# Antibody substitutions against an acyl carrier protein

The target was an acyl carrier protein from Sandarakinorhabdus.

Target sequence: MTLIDQIRDVFLTELGIPEEEFAPTLAYGAIPEWDSASHMVIVTALEERFGIMFESDELVELSTVARIEEALKAKGVEDGGAA

Starting antibody Fv, with heavy chain (HC) and light chain (LC) each numbered sequentially: VH: EVQLVQSGPELKKPGASVKVSCKASGYTDDMILINWVRQAPGQGLEWMGWIIQYGGYSTYADDFKGRFVFSLDTSVSTAYLQISSLKAEDTAVYYCERREEFSNWGQGTLVTVSS VL: DIQVTQSPSSLSASVGDRVTITCITSTDVYYSVNWYQQKPGKVPKLLISGASSLQPGVPSRFSGSGSGTDFTLTISSLQPEDVATYYCLQHYYFPLTFGQGTKVEIK

Co-folded model of the target and the binder:
Amino acid sequence: MTLIDQIRDVFLTELGIPEEEFAPTLAYGAIPEWDSASHMVIVTALEERFGIMFESDELVELSTVARIEEALKAKGVEDGGAA
Amino acid sequence: EVQLVQSGPELKKPGASVKVSCKASGYTDDMILINWVRQAPGQGLEWMGWIIQYGGYSTYADDFKGRFVFSLDTSVSTAYLQISSLKAEDTAVYYCERREEFSNWGQGTLVTVSS
Amino acid sequence: DIQVTQSPSSLSASVGDRVTITCITSTDVYYSVNWYQQKPGKVPKLLISGASSLQPGVPSRFSGSGSGTDFTLTISSLQPEDVATYYCLQHYYFPLTFGQGTKVEIK
Repeated sequence: MTLIDQIRDVFLTELGIPEEEFAPTLAYGAIPEWDSASHMVIVTALEERFGIMFESDELVELSTVARIEEALKAKGVEDGGAA
Repeated sequence: EVQLVQSGPELKKPGASVKVSCKASGYTDDMILINWVRQAPGQGLEWMGWIIQYGGYSTYADDFKGRFVFSLDTSVSTAYLQISSLKAEDTAVYYCERREEFSNWGQGTLVTVSS
Repeated sequence: DIQVTQSPSSLSASVGDRVTITCITSTDVYYSVNWYQQKPGKVPKLLISGASSLQPGVPSRFSGSGSGTDFTLTISSLQPEDVATYYCLQHYYFPLTFGQGTKVEIK
């Protein structure tokens, strides 16, 4: 599974959104299901899934799915298919 | 109902700067995500980028990295587009657009750049 | 950047005709295509989101379909008030990209 596929799984599971609402361009607050409360649920789920921790000052940088993917890569998380 | 009200038309010379405003009125003060879209006279729509209130983060399309700057002032529910070093090819209507359930486009701001 | 090619660039049809406008993306954008209508001198208006979700207040003669790279906007019975330019937008990848537009006229 690619990293984006694993992020998709977290979003679909934790937000309960249909597949069509997920995209790398999906932004915090752009859909009602992704709000301040569910943002912290997403962050926690990503930390658990990938075995990493986000710093408090990083949380504001996680404003789109694409930014989340970049942040995970910066912490050494790799695509599962090739690693 | 959500309304986006943009500042009035601008006539500028090459090399000047302009700042277009986009005020959210008639709704609560949440400017979560504002797109900016350009339409040159007689041409199609062109996504310039967006700004997200969370973290104040902006994403620009490649052609708009540099002279174009987005900003938000949440205290007055207003988004801004600033264009520096204006060129004749910047002549266009500039729209703001809010992506939410009842969001609509602003009415557009014509910026004309001519000698 | 993802290229978005609309076809046709313009069309002329009679009142009551079925009109089909297509949008082809250079890569898979799943369902992340919107359709907009812009009447002469007016601001754009969202018609369809997520390839097929009709927006509130949009007449039911408008429909959208497709996924992946091939998307279609259909007007089942063209009306005089549908004279406009129609744009698709892919919003799956950055940068968001519009098609070049399709101008629809009544002959």

All structures and outcomes described here were predicted by a model, and none was measured.

## 1. LC Phe94 to Ser

Changing LC Phe94 to Ser made binding far less likely, by the model. In the starting design, this CDR-L3 ring lay against target Thr25 and Ala66. The variant could not be placed reliably, suggesting that a small polar side chain left too little surface to seat the loop.

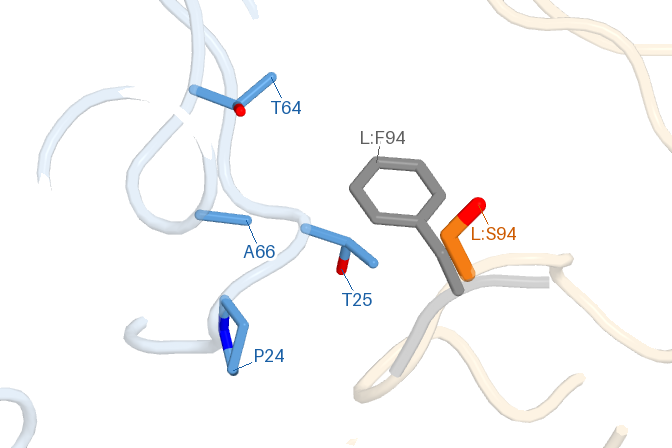
LC Phe94 to Ser near target Pro24, Thr25, Thr64 and Ala66, with the old side chain gray, the new one orange and target residues blue. These views use one predicted model apiece and draw its polar contacts as dashes; the text follows the consensus of the predictions, so the two can differ.

## 2. LC Tyr30 to Asp, Tyr92 to Met and Phe94 to Met

A variant combining LC Tyr30 to Asp, Tyr92 to Met and Phe94 to Met underperformed in silico. The antibody adopted a different pose, and position 30 lost its faint contact with target Arg8. The two CDR-L3 positions left target Ala23, Pro24, Thr25 and Ala66, with LC Met92 moving to target Met53 and Lys75, and LC Met94 to target Glu47 and Gly51. No single substitution could be blamed.

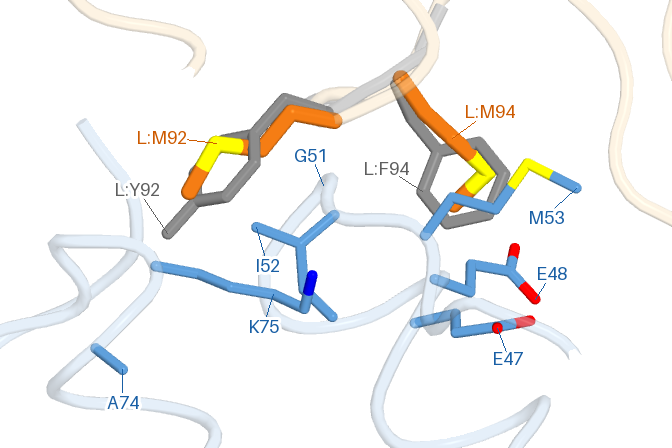
LC Tyr92 to Met and Phe94 to Met near target Glu47, Gly51, Met53 and Lys75, with the old binder superimposed on the new pose.

## 3. LC Tyr31 to Lys

With LC Tyr31 changed to Lys, the design outperformed the starting antibody in silico and became the incumbent. The CDR-L1 tyrosine had rested on target Glu20, which lysine only grazed, so direct contacts did not explain the gain. A positive charge may have suited this acidic neighbourhood at longer range.

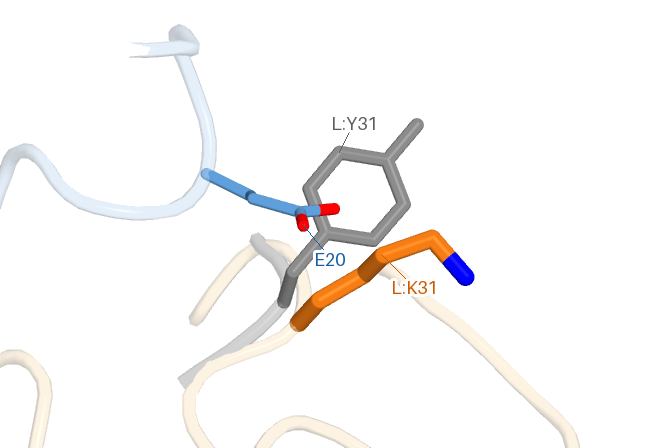
LC Tyr31 to Lys beside target Glu20.

## 4. HC Tyr54 to Arg

Substituting Arg for HC Tyr54 gave a design less likely to bind, by the model. This CDR-H2 tyrosine lay among target Tyr28, His39, Val60 and Ser63, hydrogen-bonding to His39 and the Leu59 backbone. Arginine kept only Tyr28 and His39, including the bond to the latter. Its flexible chain apparently had the reach of the ring without its breadth.

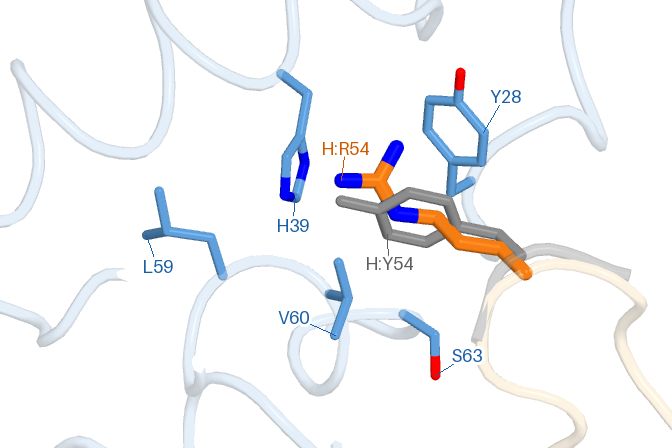
HC Tyr54 to Arg among target Tyr28, His39, Leu59, Val60 and Ser63.

## 5. HC Leu33 to Phe

The HC Leu33 to Phe variant underperformed the incumbent in silico. In CDR-H1, leucine had brushed target Ala27 and Ala30, whereas phenylalanine pressed against both and Gly29. HC Met31 also reached target Tyr28. However, HC Ile32 lost target Gly29, LC Tyr93 lost target Pro24, and LC Phe94 lost target Ala66. The ring probably bought local contact by disturbing the wider fit.

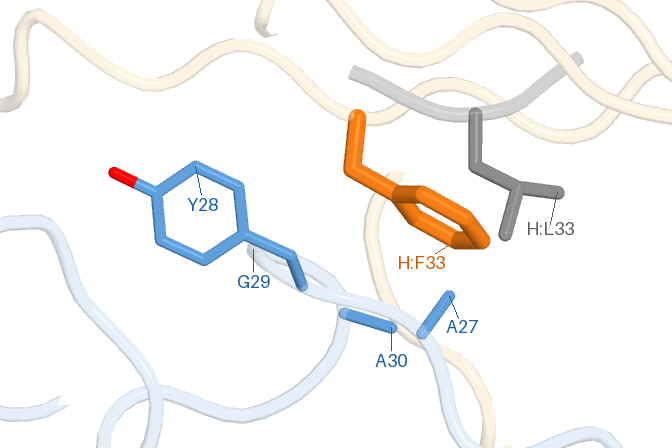
HC Leu33 to Phe beside target Ala27, Tyr28, Gly29 and Ala30.

## 6. HC Tyr54 to Trp

Changing HC Tyr54 to Trp left the design less likely to bind, by the model. Tryptophan preserved the packing against target Tyr28, His39, Val60 and Ser63, but exchanged tyrosine's hydrogen bonds for one to the Val60 backbone. The site accepted a larger ring, yet seemed better matched to tyrosine's shape and polar tip.

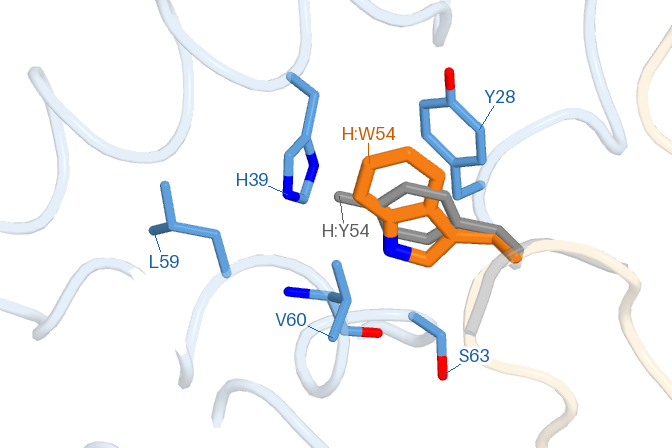
HC Tyr54 to Trp among target Tyr28, His39, Leu59, Val60 and Ser63.

## 7. HC Tyr57 to Phe, LC Tyr30 to His and LC Phe94 to Tyr

Together, HC Tyr57 to Phe, LC Tyr30 to His and LC Phe94 to Tyr underperformed badly in silico. The original residues had met target Arg67, Arg8 (faintly), and Thr25 and Ala66, respectively. No dependable pose emerged. Removing one hydroxyl or adding another could have mattered, but the effects were not separable.

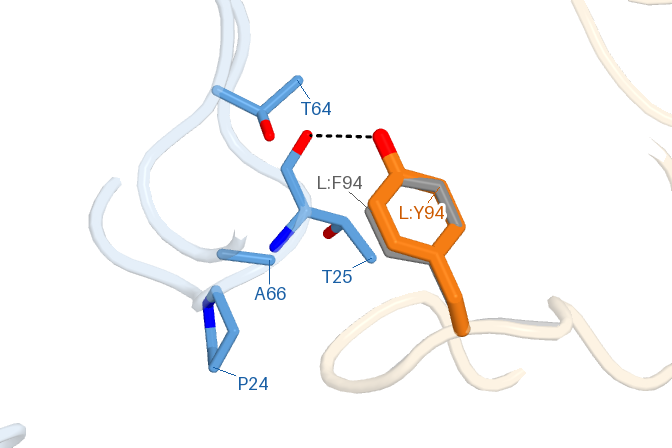
LC Phe94 to Tyr near target Pro24, Thr25, Thr64 and Ala66.

## 8. HC Met31 to Asp, Leu33 to Val and Arg99 to Val

The combination of HC Met31 to Asp, Leu33 to Val and Arg99 to Val was more likely to bind, by the model, and replaced the incumbent. Positions 31 and 99 had lacked stable contacts. Now HC Asp31 met target Tyr28, HC Val33 fitted against target Gly29 and Ala30, and HC Val99 in CDR-H3 reached target Ala30. HC Ile52 also gained target Ala27.

These gains came as HC Ile32 lost target Gly29 and HC Tyr54 lost both hydrogen bonds. Shorter side chains may have let the antibody settle against a loop rich in glycine and alanine, although the credit belonged to the set.

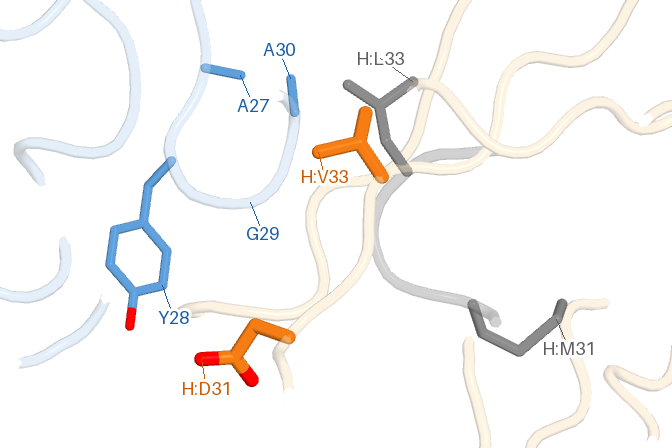
HC Leu33 to Val and Met31 to Asp beside target Ala27, Tyr28, Gly29 and Ala30.

## 9. HC Tyr54 to Val

Replacing HC Tyr54 with Val made the design much less likely to bind, by the model. Valine touched target Tyr28 and Val60 but fell short of His39 and Leu59. Since the incumbent's tyrosine no longer formed hydrogen bonds, lost packing was the likelier cause.

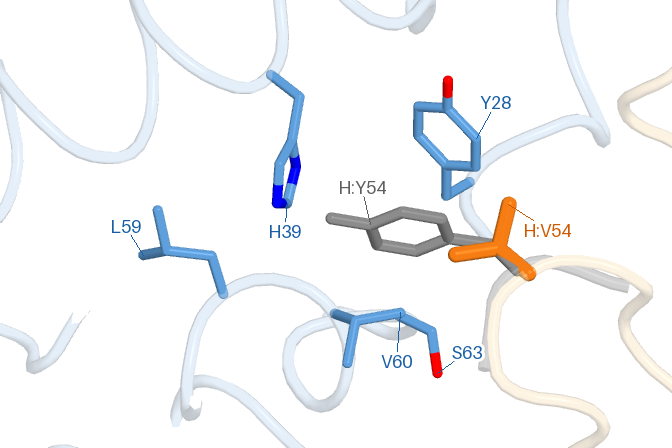
HC Tyr54 to Val among target Tyr28, His39, Leu59, Val60 and Ser63.

## 10. HC Val33 to Ala, Ile52 to Met and Tyr54 to Leu

A variant carrying HC Val33 to Ala, Ile52 to Met and Tyr54 to Leu underperformed in silico by a wide margin. Alanine gave up target Gly29 and Ala30, while methionine added target Tyr28 to its position's contacts with Ala27 and Ser63. Leucine gained target Ser63 but missed His39 and Leu59. Either shortened side chain could have contributed to the decline.

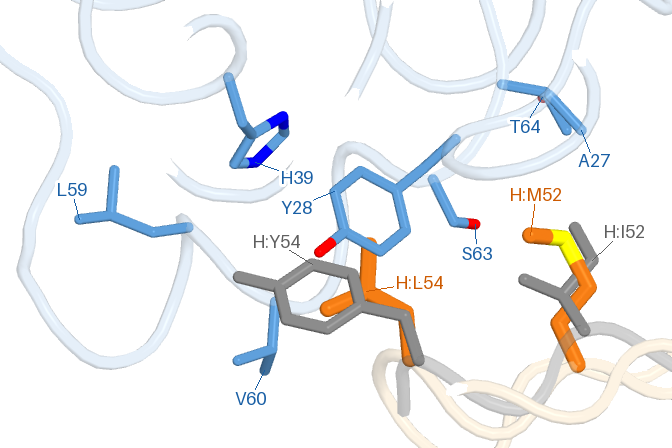
HC Tyr54 to Leu and Ile52 to Met near target Ala27, Tyr28, His39, Leu59, Val60 and Ser63.

## 11. HC Glu100 to Arg

Changing HC Glu100 to Arg produced a design that outperformed the incumbent in silico and took its place. The CDR-H3 glutamate had only skimmed target Ala30. Arginine lay against target Pro32 and hydrogen-bonded to the Gly29 backbone. Unlike a charged glutamate, it could donate to a carbonyl, and the charge reversal plausibly suited the acidic target too.

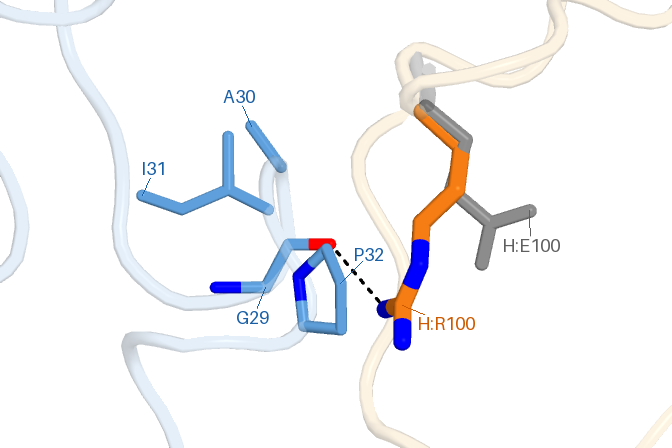
HC Glu100 to Arg beside target Gly29, Ala30, Ile31 and Pro32.

## 12. HC Tyr54 to Gly

The HC Tyr54 to Gly variant was far less likely to bind, by the model. Position 54 lost all stable contact. Elsewhere, HC Val33 lost target Gly29, HC Arg100 lost target Pro32, and LC Lys31 lost target Glu20, although LC Phe94 gained target Thr64 and Ala66. Such scattered changes suggested that the tyrosine helped orient the whole antibody.

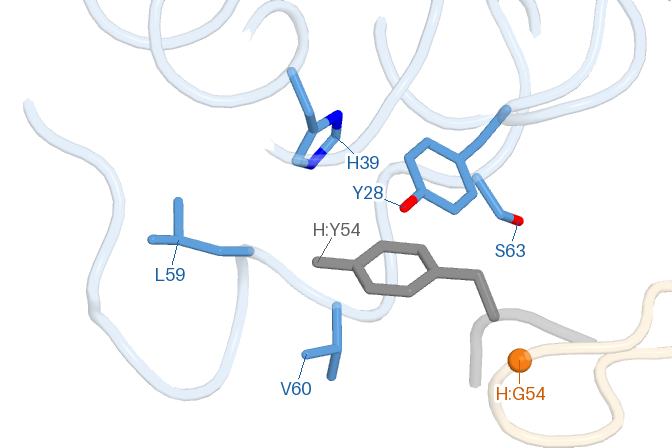
HC Tyr54 to Gly among target Tyr28, His39, Leu59, Val60 and Ser63.

## 13. LC Tyr93 to Met

With LC Tyr93 changed to Met, the design underperformed in silico. Tyrosine had lightly touched target Pro24 and Thr25, and methionine grazed only Thr25. Two other hydrogen bonds disappeared, from HC Arg100 to the target Gly29 backbone and from LC Tyr92 to target Arg8. The ring may therefore have supported the pose indirectly.

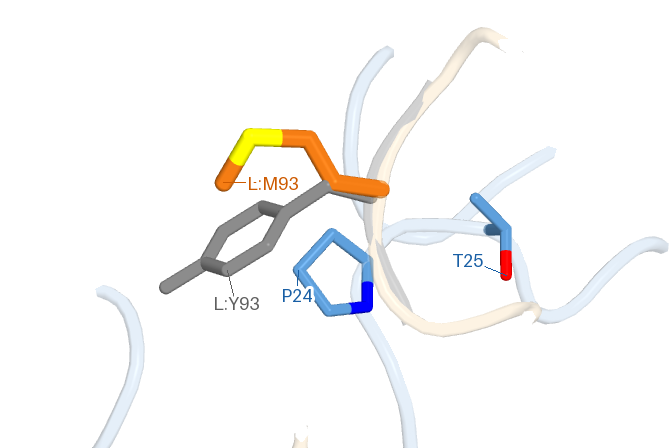
LC Tyr93 to Met beside target Pro24 and Thr25.

## 14. HC Tyr54 to Gln

Substituting Gln for HC Tyr54 underperformed sharply in silico. Like valine, glutamine retained target Tyr28 and Val60 and lost His39 and Leu59. Polar and nonpolar replacements thus fared similarly, pointing to reach and shape as the main requirements.

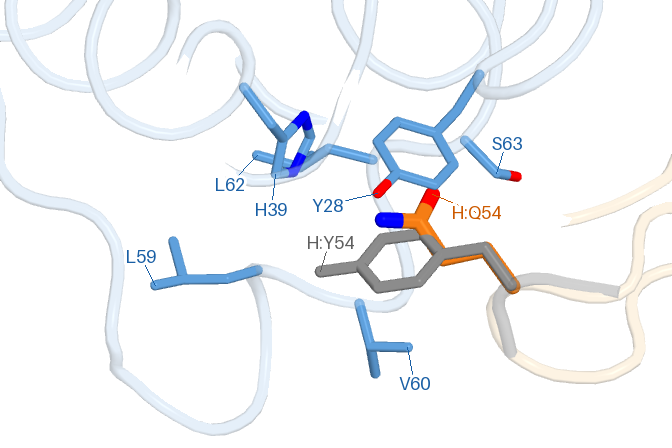
HC Tyr54 to Gln among target Tyr28, His39, Leu59, Val60, Leu62 and Ser63.

## 15. HC Tyr57 to Gln, HC Val99 to Leu and LC Tyr30 to Gln

Combining HC Tyr57 to Gln, HC Val99 to Leu and LC Tyr30 to Gln made binding much less likely, by the model. HC Gln57 stayed against target Arg67 and added hydrogen bonds to it and Ser63, while HC Tyr54 regained its bond to the target Leu59 backbone. Only faint contacts vanished, between HC position 99 and target Gly29 and between LC position 30 and target Arg8. The contacts did not account for so large a decline.

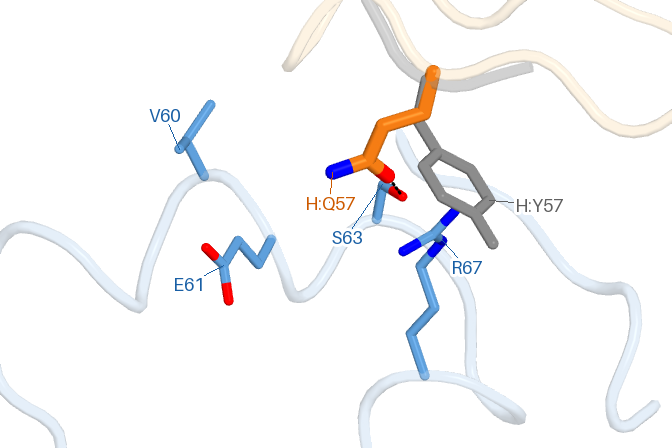
HC Tyr57 to Gln near target Val60, Glu61, Ser63 and Arg67.

## 16. LC Tyr30 to His

On its own, LC Tyr30 to His performed about level with the incumbent in silico and was not retained. Both rings merely brushed target Arg8. This tolerance hinted that the other substitutions had caused the decline in variant 7, although the background differed.

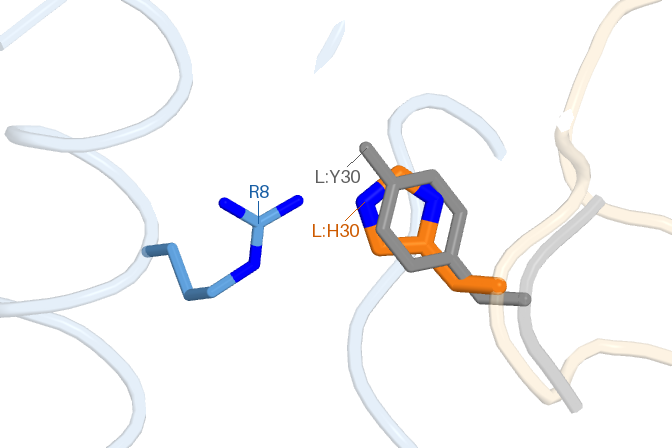
LC Tyr30 to His beside target Arg8.

## What the predictions favored

Variant 11 was the best design, far more likely to bind than the starting antibody, by the model, and its interface was confidently predicted. It carried LC Lys31 and HC Asp31, Val33, Val99 and Arg100.

Final sequence: VH: EVQLVQSGPELKKPGASVKVSCKASGYTDDDIVINWVRQAPGQGLEWMGWIIQYGGYSTYADDFKGRFVFSLDTSVSTAYLQISSLKAEDTAVYYCERVREFSNWGQGTLVTVSS VL: DIQVTQSPSSLSASVGDRVTITCITSTDVYKSVNWYQQKPGKVPKLLISGASSLQPGVPSRFSGSGSGTDFTLTISSLQPEDVATYYCLQHYYFPLTFGQGTKVEIK

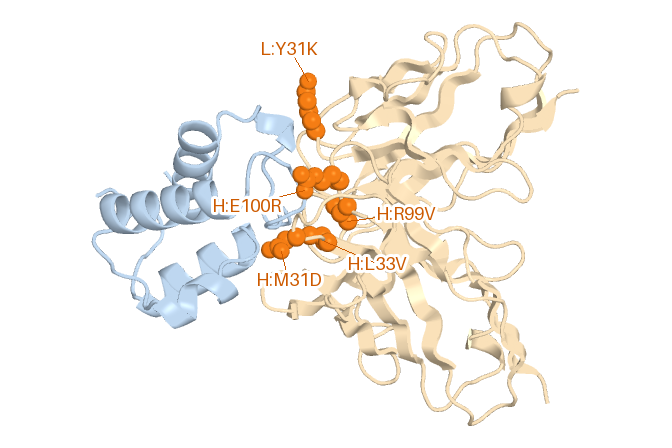
The final complex, with the target pale blue, the binder pale orange and side chains that differ from the start as orange spheres.

The predictions favored tyrosine at HC position 54, spanning target Tyr28, His39, Leu59 and Val60. Every replacement underperformed, most severely those that failed to reach His39. They also favored keeping LC Phe94 against target Thr25, with LC Tyr93 alongside. LC His91, Tyr92 and Leu96 and HC Trp50, Ile52 and Tyr57 completed this surface, though none was tested alone.

Along target Tyr28 to Ala30, the model preferred compact side chains, introduced together as HC Asp31, Val33 and Val99. It also favored a long, positive hydrogen-bond donor at HC position 100, beside target Gly29 and Pro32, and lysine at LC position 31, near target Glu20.

The predictions argued against shrinking the rings at HC position 54 and LC position 94, or crowding HC position 33 with an aromatic side chain. Extra hydrogen bonds were an unreliable guide, and the overall fit appeared to matter more.